# Side-chain changes in a minibinder against myoglobin

The target was myoglobin: MVLSESEWQHLLKLWEKVEVDPSEHGKIVLLRLFHDNPKTLEHFEKFKHLKPDELKHSEDLKKHGNTVFTALGKILKKKGHHEAELKPLALSHATKHKIPIQFLQDFGSAFSHTMAEKHPAECGADTQAAIKKFMDMFCHDMAAGYKEHGFHG

Starting minibinder: GYAAEIYRRPLMIIILEDDLSSARREERELERELRRETDPEERRELREELRAVRRFIRMLRREIRQNERIVRILERMEQ

A model of the two together, with the target as the first chain:
Amino acid sequence: MVLSESEWQHLLKLWEKVEVDPSEHGKIVLLRLFHDNPKTLEHFEKFKHLKPDELKHSEDLKKHGNTVFTALGKILKKKGHHEAELKPLALSHATKHKIPIQFLQDFGSAFSHTMAEKHPAECGADTQAAIKKFMDMFCHDMAAGYKEHGFHG
Amino acid sequence: GYAAEIYRRPLMIIILEDDLSSARREERELERELRRETDPEERRELREELRAVRRFIRMLRREIRQNERIVRILERMEQ
């Protein structure tokens, strides 16, 4: 699956708004992931016993959000040439964290929804379609990496 | 179930409050743009956008209040 140059430019323009505060964007996307898909929270020992107010104020959740969005930003800026960036992610997610592909698909949905709500001007129909194509490519490439490590997730 | 609702409703409130914060920033940006814009057609478009954002803000506030009401009911039933 291949994104056009126009699709990449829509994504990069949206990302300029995100990287003003990747910690806060990452936190909100994770909260929406947990709300929409409660089973995803169970993968996080640090977070799974926290009440919602404790999650809201969790510096560890903000730090994790920043880690996720910093990695995602590096991948996105490679415009599909992200083999070097995805390899360590696929390894860690397959062997250490045991994150199933459904989790990544649910993350993509939470990401897309959050962008549309927080950045409606930048997130028109063309940008939403580009987000979907990018997240589908990411999940597909992660699944391929999973198979290389024997993870059927 | 009651346990899932007691957890998910406050989490939804947190998400809605963040959406509201973002919408209020957009409102302020549109108000600034309208103050600077002199072309009548552009001013008309900015006013339409501002009205849409203000409707969205009102909707978010209603959703927050409704979720808060439900949480209070659930908390009383837990006692």

All structures were modeled rather than measured, so every effect on binding is a prediction.

## Tyrosine in place of Glu26

With tyrosine in place of Glu26, predicted binding rose sharply. The glutamate, in the binder's first helix, had made no steady contact, whereas the tyrosine packed against Pro120 and Ala121 in a target loop. Covering this nonpolar patch with a ring probably outweighed the loss of hydrogen bonds from binder Arg8 and Ser22. This mutant became the incumbent, the best design so far.

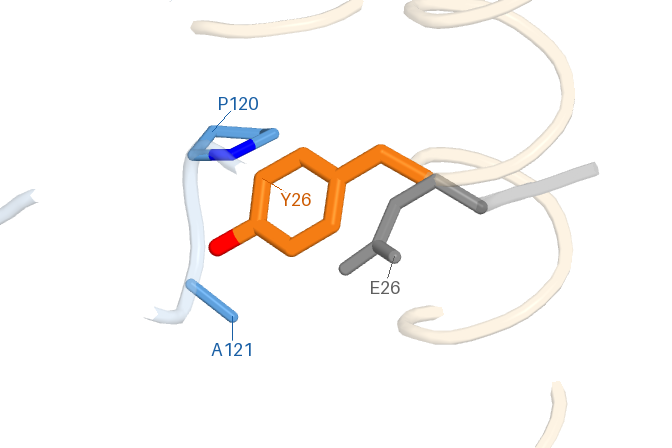
Tyrosine (new, orange) in place of Glu26 (old, gray), with target Pro120 and Ala121 (blue). In every panel, a dashed line is a polar contact in that particular model; only those that persist from model to model count as bonds in the text.

## Asparagine in place of Glu17, glutamate in place of Asp19

When asparagine replaced Glu17 and glutamate replaced Asp19, predicted binding was greatly weakened. Position 17 lost its marginal contact with target Lys56. Glu19, like the aspartate, formed a salt bridge with target Arg32 and lay against the like-charged Glu117. The Arg8 and Ser22 hydrogen bonds even returned, so the contacts did not explain a loss this large. Neither change was kept.

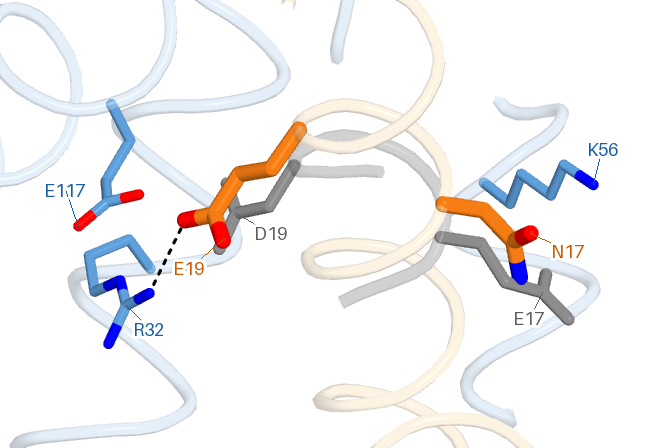
Asparagine at 17 and glutamate at 19, with target Arg32, Lys56 and Glu117.

## Isoleucine in place of Met12

Isoleucine in place of Met12 was predicted to hold the target about equally tightly. Both hydrophobic side chains packed on target His35, and a new hydrogen bond from binder Arg25 to the backbone of target Lys118 brought no evident benefit. Methionine stayed.

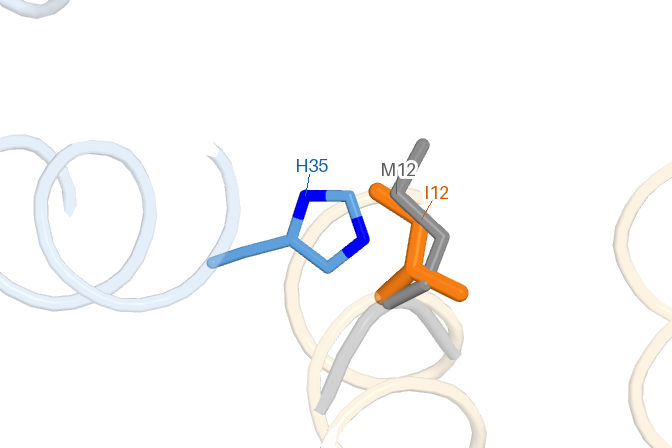
Isoleucine in place of Met12, with target His35.

## Phenylalanine in place of Met12, leucine in place of Ile15

The computed verdict on phenylalanine in place of Met12 with leucine in place of Ile15 was a gain. Position 12 still touched target His35, and position 15 still packed on Leu31, Arg32 and His35 of the same target helix. Binder Arg8 regained its hydrogen bond to the His35 backbone. A closer fit was plausible, but neither change could be credited alone. Both entered the incumbent.

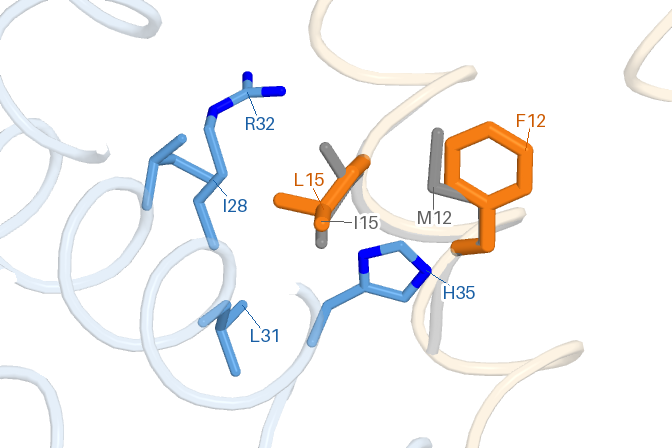
Phenylalanine at 12 and leucine at 15, with target Ile28, Leu31, Arg32 and His35.

## Isoleucine in place of Leu46

With isoleucine in place of Leu46, predicted affinity stood level with the incumbent's. Neither residue made steady contact with the target from this site in the binder's second helix. Leucine was retained.

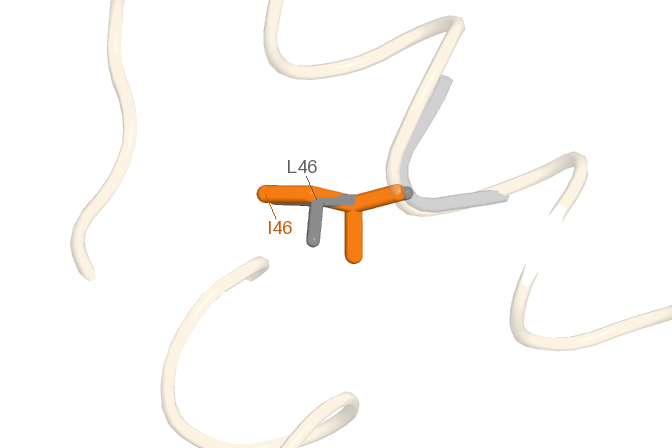
Isoleucine in place of Leu46, with no target residue close enough to be drawn.

## Alanine in place of Arg8, glutamine in place of Leu11

With alanine in place of Arg8 and glutamine in place of Leu11, predicted binding fell steeply, and the binder could not be placed reliably. Arg8 had packed on target His35 and hydrogen-bonded to its backbone, while Leu11 had nestled against target Leu31, Phe34, His35 and Pro52. Shortening the arginine or putting an amide on that largely nonpolar surface could each have been responsible. Both changes were dropped.

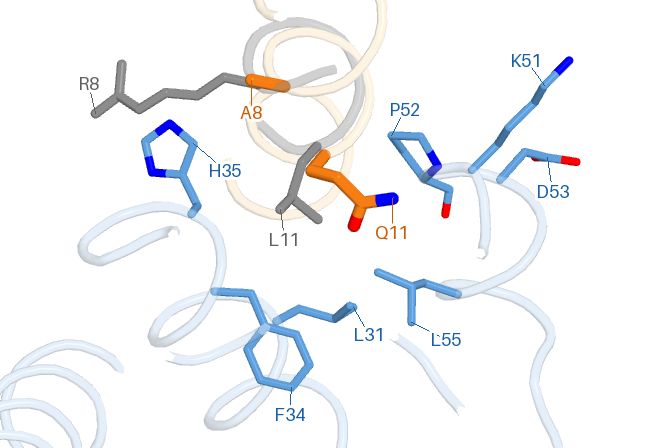
Alanine at 8 and glutamine at 11, laid onto the earlier pose, with target residues including Leu31, Phe34, His35 and Pro52.

## Glutamate in place of Tyr26

When glutamate was restored in place of Tyr26, modeled binding was much weaker. It only grazed target Pro120, whereas the ring had covered both Pro120 and Ala121. This reversal supported the value of packing on that loop, and tyrosine stayed.

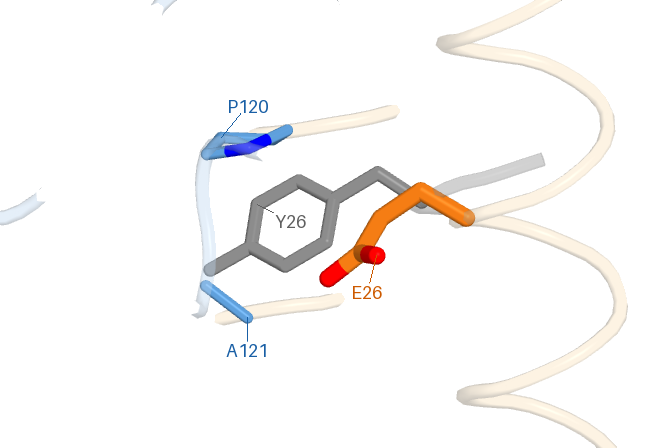
Glutamate in place of Tyr26, with target Pro120 and Ala121.

## Leucine in place of Arg8, isoleucine in place of Leu15

A mutant with leucine in place of Arg8 and isoleucine in place of Leu15 was expected to hold the target far more weakly. Its docking was uncertain. A leucine side chain cannot make arginine's hydrogen bond to target His35, and earlier designs had docked with Ile15 against target Leu31, Arg32 and His35. Suspicion therefore fell on position 8, although it was never changed alone. The incumbent remained.

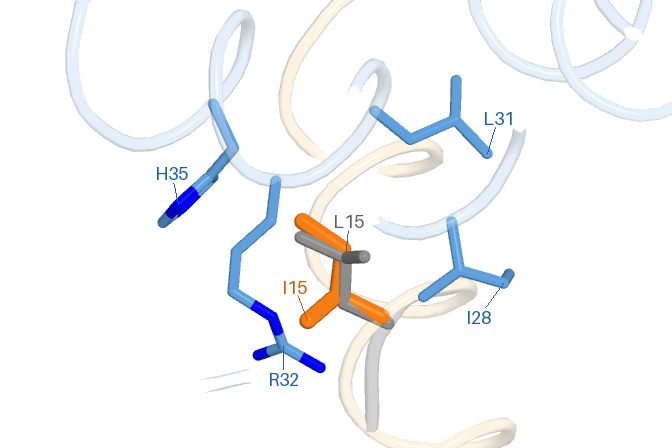
Isoleucine in place of Leu15, laid onto the earlier pose, with target Ile28, Leu31, Arg32 and His35.

## Serine in place of Thr38

Serine in place of Thr38 was judged neutral for predicted binding. The change removed a methyl group from a binder loop position that made no steady target contact before or after. It was not adopted.

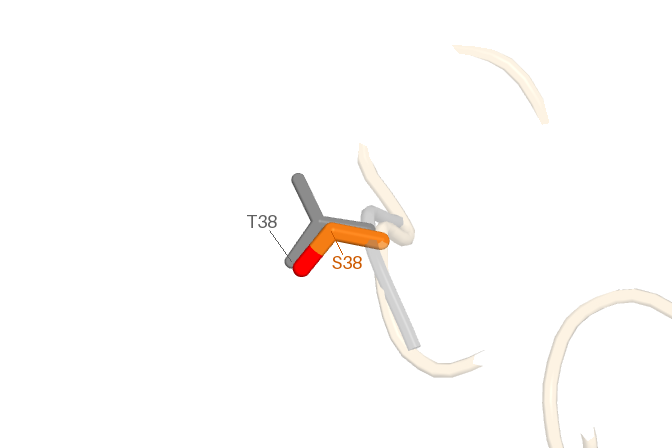
Serine in place of Thr38, with no target residue near enough to be shown.

## Threonine in place of Leu11

With threonine in place of Leu11, computed affinity stood far below the incumbent's. No dependable binding arrangement emerged. Shorter and more polar than leucine, threonine probably could not fill the space among target Leu31, Phe34, His35 and Pro52. Changing this position alone was enough to unsettle the complex, and leucine was kept.

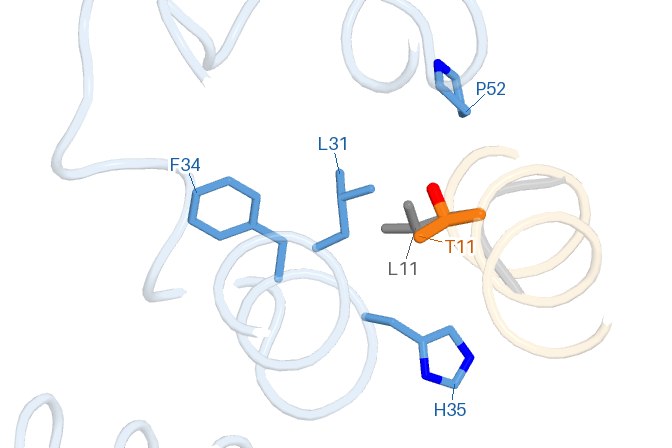
Threonine in place of Leu11, laid onto the earlier pose, with target Leu31, Phe34, His35 and Pro52.

## Isoleucine in place of Leu11

With isoleucine in place of Leu11, predicted binding went down. Isoleucine kept the contact with target Pro52 but lost Leu31, Phe34 and His35, and binder Ile14 slipped off Pro52. New contacts, including a salt bridge from binder Glu17 to target Lys56, did not compensate. Shape evidently mattered as well as hydrophobicity, since isoleucine branches closer to the backbone. Leucine again stayed.

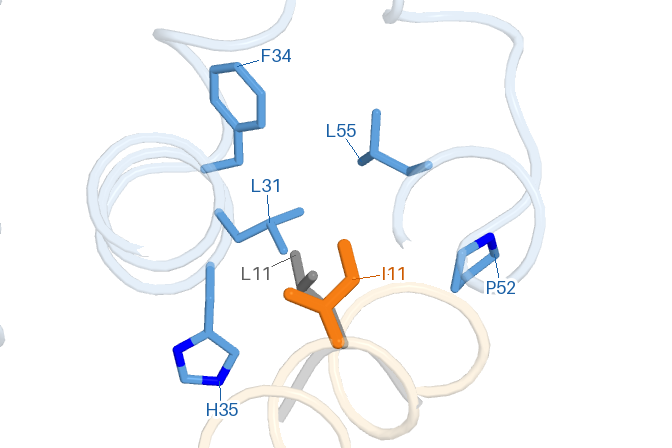
Isoleucine in place of Leu11, with target Leu31, Phe34, His35, Pro52 and Leu55.

## Alanine in place of Ile14

When alanine was introduced in place of Ile14, predicted binding was severely weakened, and the binder's placement became uncertain. Isoleucine had packed on target Pro52 and Lys56, and a lone methyl group was probably too small to span them. The change was rejected.

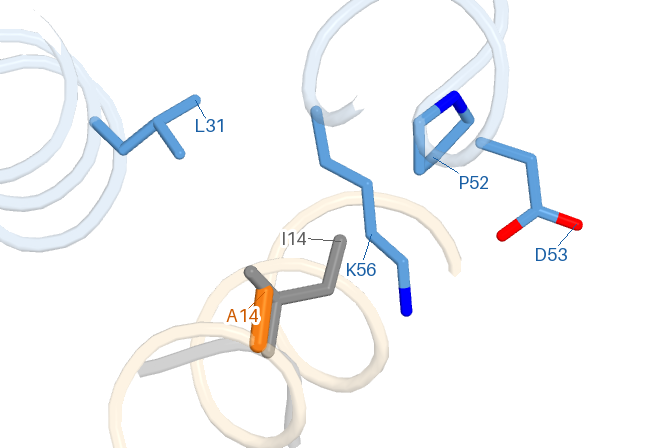
Alanine in place of Ile14, with target Leu31, Pro52, Asp53 and Lys56.

## Phenylalanine in place of Pro10, arginine in place of Ile14

With phenylalanine in place of Pro10 and arginine in place of Ile14, the target was predicted to be held much more weakly. The model offered no trustworthy complex. Both original residues had rested on target Pro52. The ring may have crowded that site, or arginine may have traded nonpolar packing for repulsion from target Lys56, but the effects could not be separated. Neither change was carried forward.

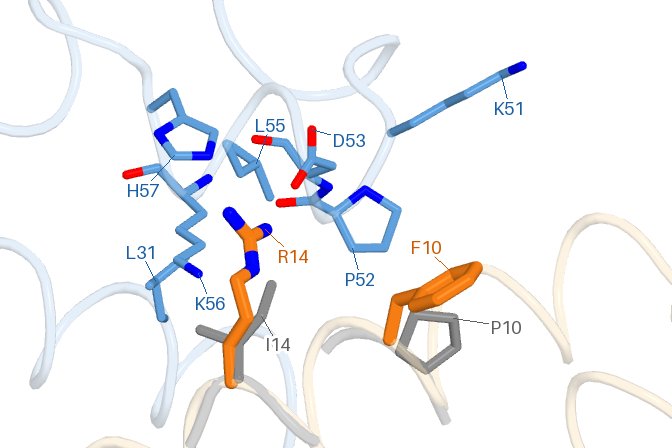
Phenylalanine at 10 and arginine at 14, laid onto the earlier pose, with target residues including Lys51, Pro52 and Lys56.

## Glutamate in place of Pro10

The modeled verdict on glutamate in place of Pro10 was a gain. Glutamate packed on target Pro52 as proline had, with no new salt bridge, so the contacts did not account for the improvement. Restoring a backbone amide hydrogen may have steadied the binder's first helix. This mutant became the incumbent.

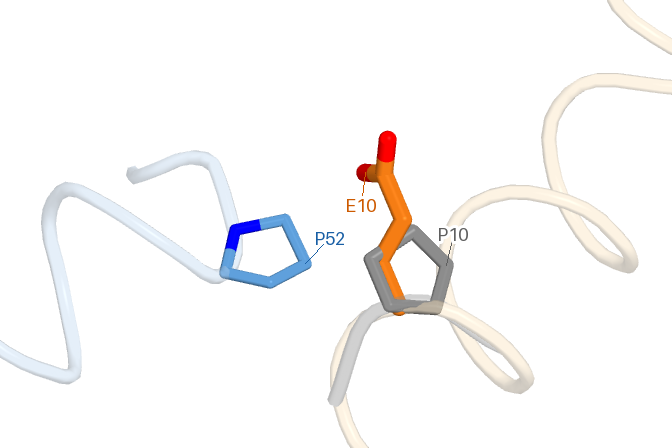
Glutamate in place of Pro10, with target Pro52.

## Tryptophan in place of Tyr7

With tryptophan in place of Tyr7, expected affinity stood level with the incumbent's. Both rings packed on target Leu41 and Pro52 and hydrogen-bonded to the backbone of Leu50. Tryptophan exchanged a contact with target Lys51 for one with Leu55, apparently an even trade. Tyrosine was retained.

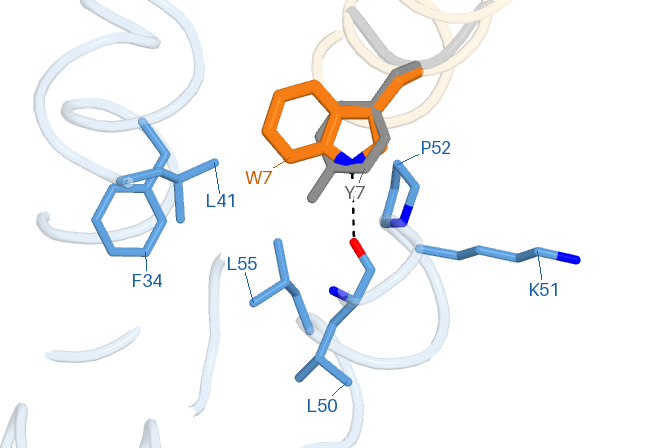
Tryptophan in place of Tyr7, with target residues including Leu41, Leu50, Lys51, Pro52 and Leu55.

## Histidine in place of Phe12

With histidine in place of Phe12, predicted binding stayed about the same. The more polar ring still packed on target His35, suggesting that this contact did not demand a strongly hydrophobic partner. Phenylalanine stayed.

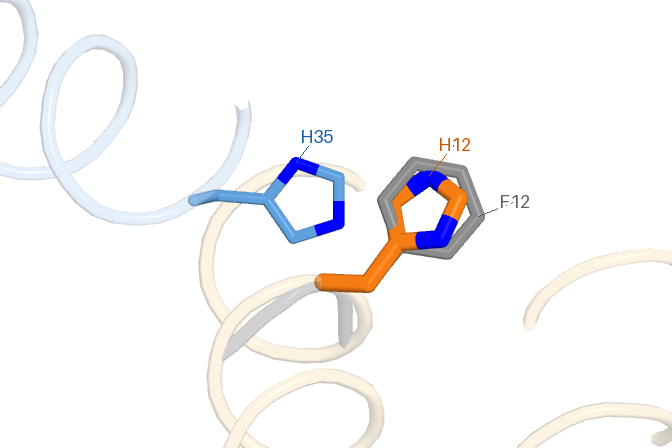
Histidine in place of Phe12, with target His35.

## Final design

The best design carried Glu10, Phe12, Leu15 and Tyr26. Its interface was modeled with confidence, and it was predicted to bind far better than the starting design.

Final sequence: GYAAEIYRRELFIILLEDDLSSARRYERELERELRRETDPEERRELREELRAVRRFIRMLRREIRQNERIVRILERMEQ

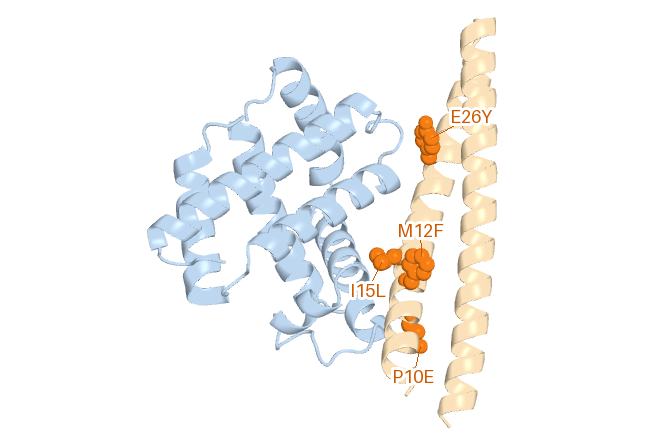
The final complex, with the target pale blue, the binder pale orange and the side chains that differ from the start as orange spheres.

## What the predictions favored

The predictions favored well-fitted nonpolar packing along the binder's first helix: leucine at 11 against target Leu31, Phe34 and His35, isoleucine at 14 against Pro52 and Lys56, and tyrosine at 26 against Pro120 and Ala121. Position 7 accepted either tyrosine or tryptophan, each an aromatic hydrogen-bond donor. Glutamate was preferred to proline at 10. Leucine at 15 was favored together with phenylalanine at 12, although position 12 was tolerant.

Binder Asp18 and Asp19 formed salt bridges with target Lys118 and Arg32, and binder Phe56 packed on target Glu117, but none was tested alone. Arg8 appeared worth keeping, with doubt: both mutants lacking it carried a second change, and it made no steady contact in the final model.

The predictions argued against polar or beta-branched residues at 11, truncation at 14 and glutamate at 26, and against pairing Asn17 with Glu19 or Phe10 with Arg14. Conservative changes away from the interface offered nothing.